Target, an anaerobic benzoate catabolism transcriptional regulator from Actinomycetota (possibly a single domain): MSGNADREYVIRGPQSFGMALREFRLRRGLTQAELAKTSGLHRSYLSELERGSTTDAVRYLVLACRALDLEIVLRPREGARKNGA

Starting antibody Fv: VH: DVQLQESGPSLVKPSQTLSLTCSVTGDSITRGAWSWIRKFPGNRLEYMGYVRYDGSAVYNPSLKSRISITRDTSKNQYYLDLNSVTTEDTATYYCANKIGEYWGQGTLVTVSA VL: DIVLTQSPATLSVTPGNSVSLSCRASQSVDKVLHWYQQKSHESPRLLIKFASQLESGIPSRFSGSGSGTDFTLSINSVETEDFGMYFCQQLETAVVTFGGGTKLEIK

Predicted structure:
Amino acid sequence: MSGNADREYVIRGPQSFGMALREFRLRRGLTQAELAKTSGLHRSYLSELERGSTTDAVRYLVLACRALDLEIVLRPREGARKNGA
Amino acid sequence: DVQLQESGPSLVKPSQTLSLTCSVTGDSITRGAWSWIRKFPGNRLEYMGYVRYDGSAVYNPSLKSRISITRDTSKNQYYLDLNSVTTEDTATYYCANKIGEYWGQGTLVTVSA
Amino acid sequence: DIVLTQSPATLSVTPGNSVSLSCRASQSVDKVLHWYQQKSHESPRLLIKFASQLESGIPSRFSGSGSGTDFTLSINSVETEDFGMYFCQQLETAVVTFGGGTKLEIK
């Protein structure tokens, strides 16, 4: 498997989106409360996102993309700034 | 192929500071969180703490007055400093990424007069 | 801190038999619980992520289940290379903790 920061996750629906979000959060060393604070999301909503139990928006995006022969991928942004660089 | 390797002394005297280095290859330490874990005689594991992607650290409360975990991003290394050691700090020390996918081989540190 | 209690402390088994190892958390950790194997003179080896996700390269005879406070690692038809220590770990809270371990040994 590749390193911590270079993983790509193909999003197949709300569950895979939530699992990917949780894994990227944990890889950075963050709790849900910490991510909620910096993202401006309510912690309970973030918890629902990670569990795949929020609105159908992610499911609808995946369905629309699939009909166009596209896929949605989560990956770390390229060129993320290093501390002190 | 991420690799981690611990380095530092194998013998430390009581009351001194135990200082270890973890050298990471195959990934940038700025992209993840990185841990120190130790195994005592008797096979008990203790999670000591970790440094986050942004350089801030989280420590086991039982160690908080004695422990420091820091990093040097230019060397792709992170460090453990444990102050005021006693014989009860004798253990095998491991570095690992926080998720637990990659571990160093471990280094035995004995605290003895 | 979340306390993880593993039972039994030692489990003796004849190769070919199946076993289950228990990990109980003092409060909910959702599914954020990992399982590790550690053989003598080796580093810990990640077996299961997030309660039930088998890590790449781990034999399919290993499986994990549970959510909240009760978790189980199952080994179907134990092989001789499976003997060693097994640890659970929770990562739900900022302070990460391990269970006390279960020693799997030959009967």

The site centred on the target's arginine-rich helical stretch from Met19 to Arg28, the following loop, Glu34 and the N-terminal tail. Antibody residues are marked HC (heavy chain) or LC (light chain) and numbered sequentially along each chain; unmarked residues belong to the target. All structures and binding outcomes were computed, not measured. Each trial modified the incumbent, the best design up to that point, and was compared with it.

Trial 1 introduced HC Asp27Asn and LC Glu55Pro. Once these were in the sequence, predicted affinity was essentially unchanged, and the incumbent stayed. HC Asp27, in CDR-H1, had packed against Gly3 and hydrogen-bonded to the Asn4 backbone, whereas the amide only grazed Asn4 and Ala5. HC Tyr102 also lost its bond to the Ser2 backbone, suggesting that these tail contacts contributed little. LC position 55 made no lasting contact.

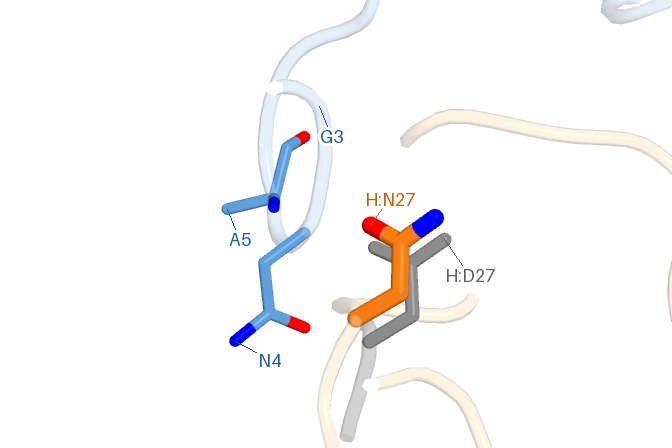
HC Asp27Asn is shown with Gly3, Asn4 and Ala5, with the old side chain in gray, the new one in orange and target residues in blue. The close-ups each come from a single predicted structure, whose polar contacts are dashed; the discussion ignores those that don't recur across predictions.

For HC Arg52Leu with HC Asp54Glu, in trial 2, the predicted change in binding was a decrease. The variant could not be placed reliably. In CDR-H2, HC Arg52 had hydrogen-bonded to the Gly29 backbone and formed a salt bridge with Glu34, neither of which a leucine side chain can do. This was the likelier cause, since HC Asp54 had no stable contact.

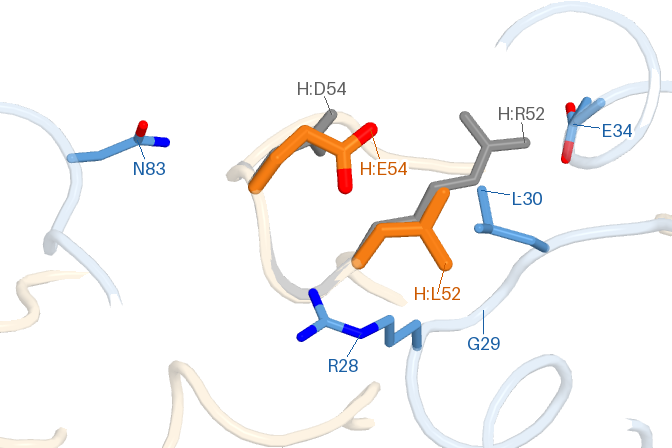
HC Arg52Leu and HC Asp54Glu are overlaid on the earlier pose, with Arg28, Gly29, Leu30 and Glu34.

The trial 3 mutant, HC Tyr50Thr, HC Asn97Ser and LC Leu91Tyr, was expected to bind far less avidly than the incumbent. No dependable complex emerged. HC Tyr50 had rested on Gly29, while HC Asn97 brushed Asn4 and Arg27, and LC Leu91 brushed Leu26. Threonine may have been too short to reach, or the new tyrosine too bulky.

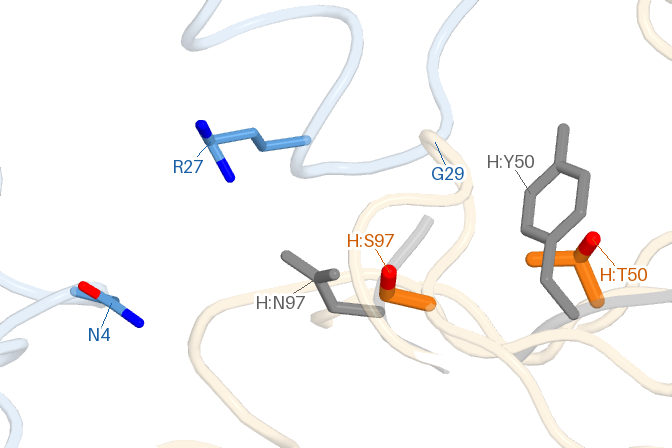
HC Asn97Ser and HC Tyr50Thr are shown with Asn4, Arg27 and Gly29.

With HC Ala33Trp and LC Glu55Trp in the sequence, in trial 4, predicted affinity was much lower. The binding mode became uncertain. HC Ala33, in CDR-H1, had shared a main-chain hydrogen bond with Arg27, an approach probably too close to accommodate an indole. LC Glu55 had no persistent contact to lose.

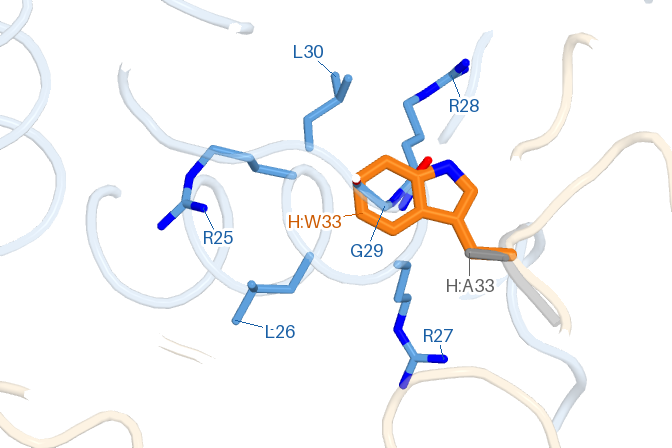
HC Ala33Trp is overlaid on the earlier pose, with Arg25 through Leu30.

In trial 5, the computed change for HC Asp54Ser with LC Phe50Tyr was negligible, and neither was kept. LC Phe50, in CDR-L2, had lain against Arg22, Glu23 and Leu26; tyrosine retained the latter two, so either ring appeared to suit this helix face. HC position 54 remained out of contact, and HC Tyr102 lost its bond to Ser2.

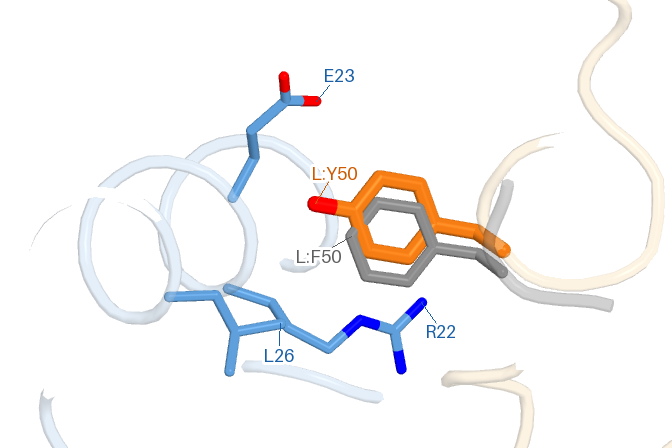
LC Phe50Tyr is shown with Arg22, Glu23 and Leu26.

The trial 6 mutant, HC Glu101Gly, LC Phe50Glu and LC Glu55Asp, was predicted to bind much less avidly. Its position on the target was unresolved. Glycine removed the CDR-H3 carboxylate that had paired with Arg7 and Arg27, while LC Glu50 replaced a ring with an acid where Glu23 and the hydrophobic Leu26 had been packed. Either could have been responsible.

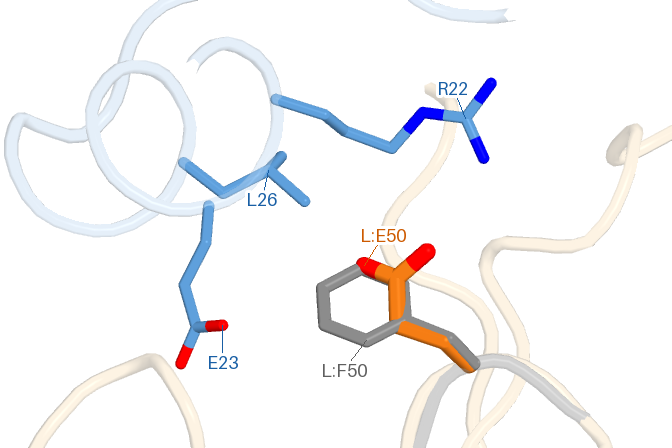
LC Phe50Glu is overlaid on the earlier pose, with Arg22, Glu23 and Leu26.

Once HC Ser28Lys and HC Ala33Trp were introduced in trial 7, modelled affinity fell sharply. No trustworthy pose was obtained. HC Ser28 had not engaged the target, and the tryptophan had now accompanied a large loss with different partners, strengthening the inference that it obstructed the main-chain approach to Arg27.

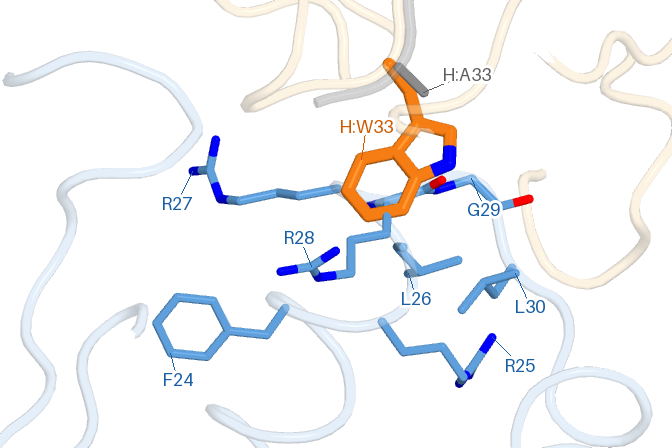
HC Ala33Trp is overlaid on the earlier pose, with Phe24 through Leu30.

For HC Tyr50Arg with LC Ala94Arg, in trial 8, the predicted change was an increase, and this variant became the incumbent. LC Ala94, in CDR-L3, had only grazed Thr31, but the long, cationic arginine reached Glu34 to form a salt bridge. HC Arg50 kept the packing on Gly29 and bonded to its backbone, as HC Arg52 ceased to do. HC Ala33 gained packing against Arg28 and LC Glu92 paired with Arg25, while HC Tyr102 lost its bond to Ser2. The added charge pairs plausibly helped, although neither substitution was tested alone.

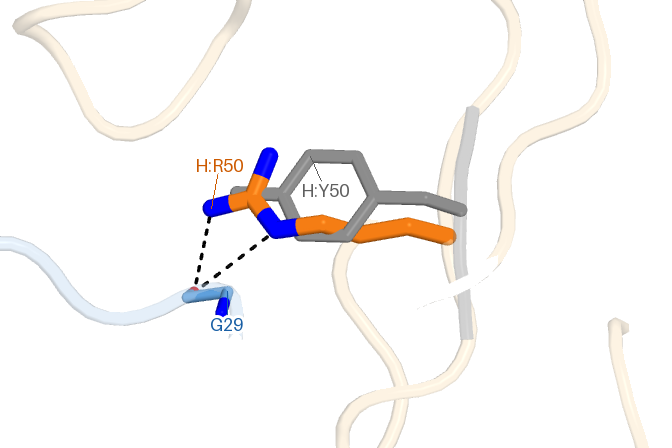
HC Tyr50Arg is shown with Gly29.

The trial 9 mutant, HC Tyr53Arg with HC Glu101Asp, was expected to bind far less avidly than the new incumbent. It lacked a well-defined pose. HC Tyr53 had packed against Arg28 and Leu30 and shared a main-chain bond with Arg28, so arginine there risked charge repulsion. The shorter HC Asp101 may also have struggled to preserve the salt bridge with Arg27.

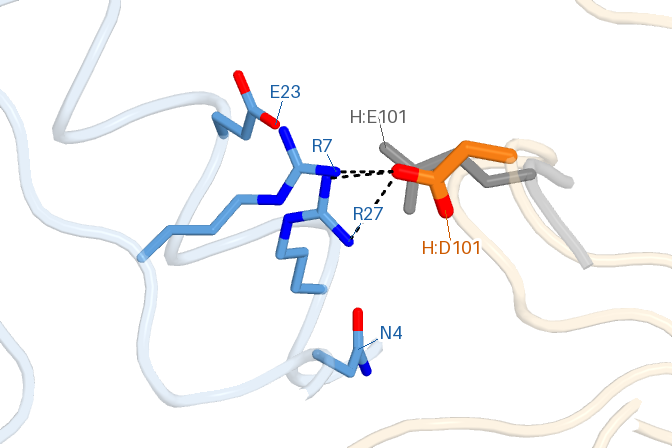
HC Glu101Asp is shown with Asn4, Arg7, Glu23 and Arg27.

With HC Tyr53Phe, HC Ile99Leu and LC Leu91Trp in place, in trial 10, predicted affinity was much lower. The complex could not be modelled with assurance. The HC substitutions were conservative, although leucine might have altered the fit of HC Ile99 against Leu26 and Arg27. As in trial 3, a large aromatic had replaced LC Leu91, hinting at limited room there, but the contacts did not identify a cause.

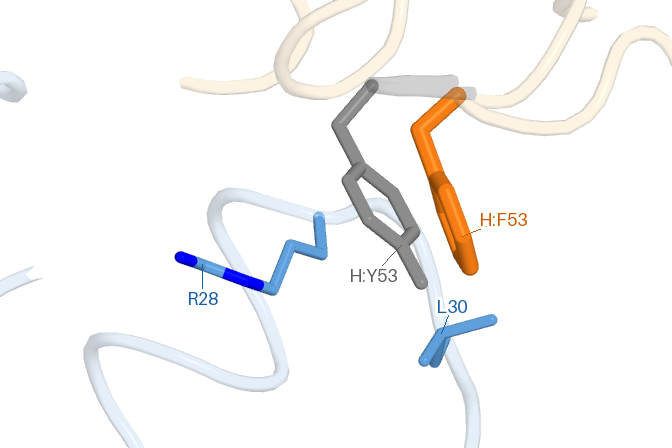
HC Tyr53Phe is shown with Arg28 and Leu30.

In trial 11, the computed change for HC Gly32Ser with HC Glu101Arg was a large decrease. No convincing arrangement was found. HC Gly32 had only skimmed Asn4 and Arg27, whereas HC Glu101 had been salt-bridged to Arg27. Reversing that charge presumably brought repulsion that outweighed any benefit from nearby Glu23.

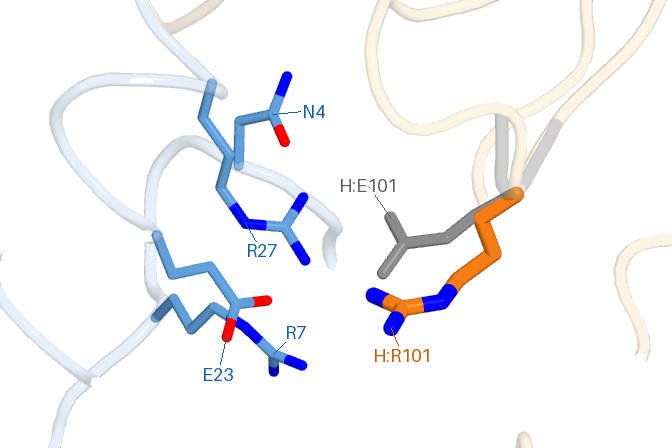
HC Glu101Arg is overlaid on the earlier pose, with Asn4, Arg7, Glu23 and Arg27.

The trial 12 mutant, HC Arg31Phe, HC Gly32Tyr and LC Ser52Asp, was predicted to bind more avidly and became the incumbent. HC Arg31 had contacted Ala5 and Arg81, bonding to the Arg81 backbone but bringing like charges together; the neutral phenylalanine packed against Ala80 instead. HC Tyr32 supplied a ring where there had been no side chain, packing against Asn4 and Arg27 and bonding to the Asn4 backbone. HC Asp27 gained a hydrogen bond to Asn4, and LC position 52 stayed out of contact. Added packing and reduced repulsion were both plausible contributors.

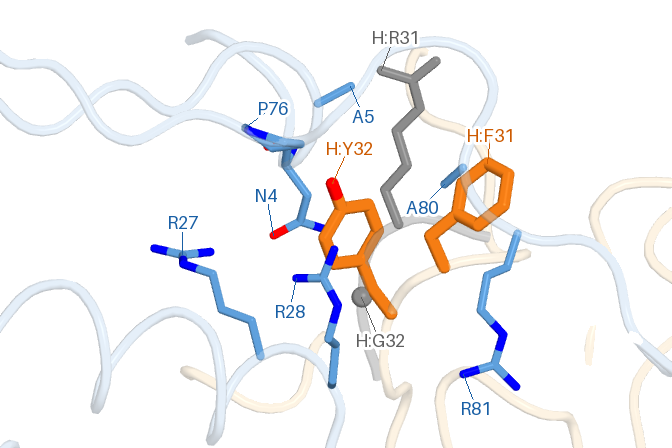
HC Arg31Phe and HC Gly32Tyr are shown with Asn4, Ala5, Arg27, Arg28, Pro76, Ala80 and Arg81.

Once HC Tyr32Phe, HC Tyr102Phe and LC Arg94Tyr were in the sequence, in trial 13, predicted affinity was about the same, and the incumbent stayed. HC Phe32 lost the bond to Asn4 but extended its packing to Ala5 and Pro76. HC Phe102 lay against Met1 and Ser2 without the earlier hydrogen bond, and LC Tyr94 exchanged the Glu34 salt bridge for packing on Thr31. HC Asp27 and HC Lys98 gained bonds to the backbones of Ala5 and Leu26, respectively. Gains may have offset losses.

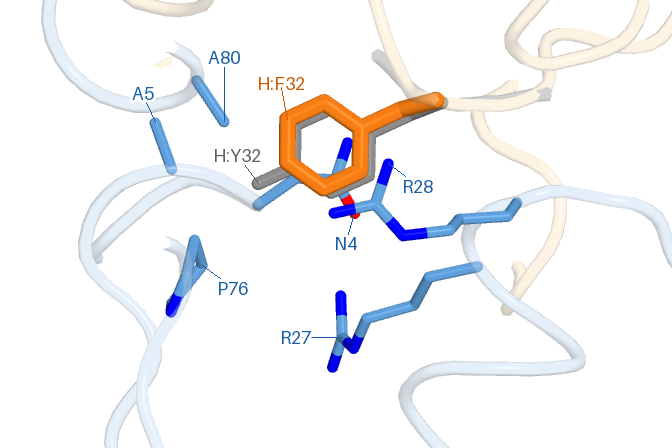
HC Tyr32Phe is shown with Asn4, Ala5, Arg27, Arg28, Pro76 and Ala80.

For HC Arg52Leu with LC Phe50Asp, in trial 14, the predicted change was a steep decrease. The model offered no reliable pose. Leucine could not maintain the salt bridge with Glu34, and aspartate replaced the ring covering Arg22, Glu23 and Leu26. The loss exceeded that in trial 2, consistent with an additional cost for an acid near Glu23, although the backgrounds differed.

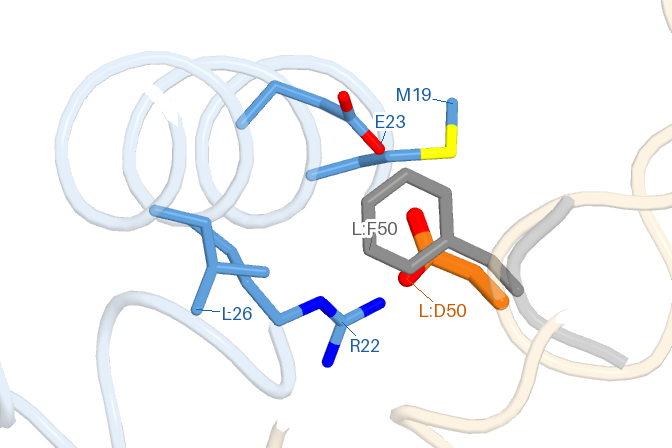
LC Phe50Asp is shown with Met19, Arg22, Glu23 and Leu26.

The trial 15 mutant, HC Asp27Asn, HC Tyr32Asp and HC Ile99Gln, was expected to bind less avidly than the incumbent. HC Asp32 formed a salt bridge with Arg27, and HC Gln99 bonded to Glu23 while still packing on Leu26 and Arg27. HC Lys98 and LC Val32 also gained contacts with Leu26. However, HC positions 27 and 32 lost their bonds to Asn4, and HC Ala33 no longer packed against Arg28. The new polar contacts apparently failed to compensate.

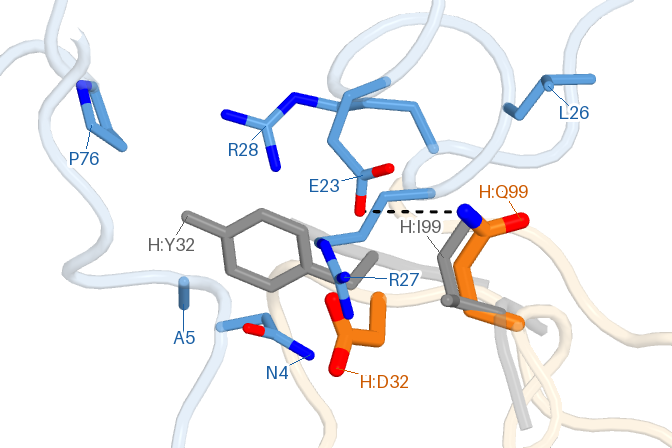
HC Tyr32Asp and HC Ile99Gln are shown with Asn4, Ala5, Glu23, Leu26, Arg27, Arg28 and Pro76.

With HC Asp27Asn, HC Tyr32Ile and LC Asp30Ala introduced in trial 16, modelled affinity was lower. HC Ile32 still packed against Asn4 and Arg27, but neither it nor HC Asn27 hydrogen-bonded to Asn4. In CDR-L1, alanine abolished the salt bridge between LC Asp30 and Arg22. Since HC Asp27Asn had been tolerated earlier, loss of the ring or of that bridge seemed the likelier cause.

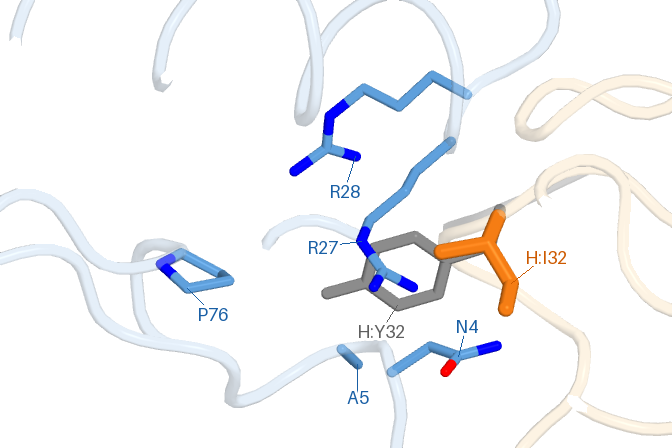
HC Tyr32Ile is shown with Asn4, Ala5, Arg27, Arg28 and Pro76.

In trial 17, the computed change for HC Tyr32Leu, HC Arg52Tyr and LC Asp30Ser was a large decrease. The variant had no well-supported placement. It lacked the ring against Asn4 and Arg27 and the charges with which HC Arg52 and LC Asp30 had engaged Glu34 and Arg22, and these losses may have compounded.

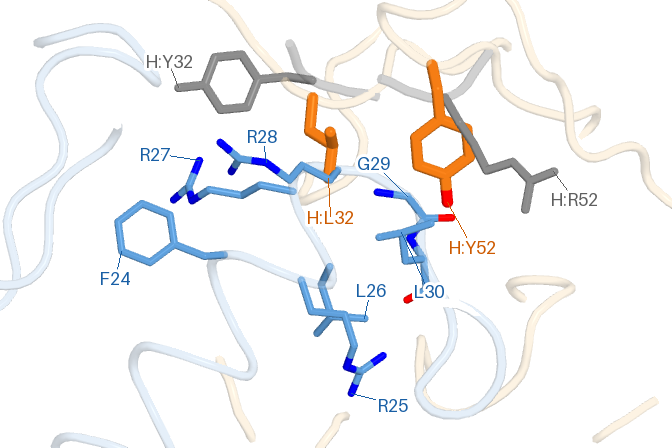
HC Tyr32Leu and HC Arg52Tyr are overlaid on the earlier pose, with Phe24 through Leu30.

The trial 18 mutant, HC Arg50Tyr with HC Asn97Asp, was predicted to bind more avidly and became the incumbent. In CDR-H3, HC Asn97 had only brushed Asn4 and Arg27, whereas the similarly sized but charged aspartate formed a salt bridge with Arg27. The restored HC Tyr50 packed on Gly29 without the backbone bond. HC Phe31 gained packing against Phe24 and Arg28, while HC Asp27 traded its Gly3 and Asn4 contacts for packing on Ala5. The new salt bridge was a plausible source of the gain, but was not isolated.

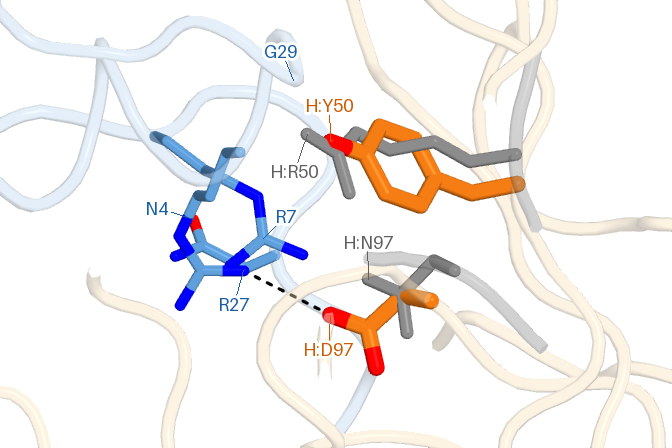
HC Arg50Tyr and HC Asn97Asp are shown with Asn4, Arg7, Arg27 and Gly29.

This design was the best overall and was predicted to bind far better than the start, with moderate confidence in its interface. It carried HC Arg31Phe, HC Gly32Tyr, HC Asn97Asp, LC Ser52Asp and LC Ala94Arg.

Final antibody Fv: VH: DVQLQESGPSLVKPSQTLSLTCSVTGDSITFYAWSWIRKFPGNRLEYMGYVRYDGSAVYNPSLKSRISITRDTSKNQYYLDLNSVTTEDTATYYCADKIGEYWGQGTLVTVSA VL: DIVLTQSPATLSVTPGNSVSLSCRASQSVDKVLHWYQQKSHESPRLLIKFADQLESGIPSRFSGSGSGTDFTLSINSVETEDFGMYFCQQLETRVVTFGGGTKLEIK

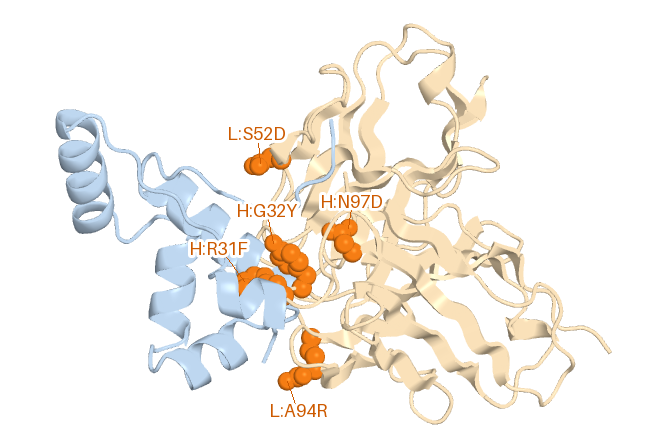
The final complex is shown with the target in pale blue, the antibody in pale orange and side chains differing from the start as orange spheres.

Overall, the predictions favored surrounding Arg27 with acids at HC 97 and HC 101, an aromatic ring at HC 32, isoleucine at HC 99 and a small HC Ala33 permitting main-chain pairing. They favored further rings at HC 31, against Phe24, Arg28 and the C-terminal segment; at HC 53, against Arg28 and Leu30; and at LC 50, across Glu23 and Leu26. Complementary charges flanked this core, with HC Arg52 and LC Arg94 meeting Glu34, although the latter appeared replaceable. Gly29 accepted tyrosine or arginine at HC 50, and hydrogen bonds to the N-terminal tail seemed dispensable.

With the caveat that substitutions were always tested in combination, the predictions argued against bulk at HC 33 or LC 91, acids at LC 50 and non-aromatic replacements for HC Tyr32. They likewise disfavored replacing HC Glu101 or removing the charge of HC Arg52 or LC Asp30.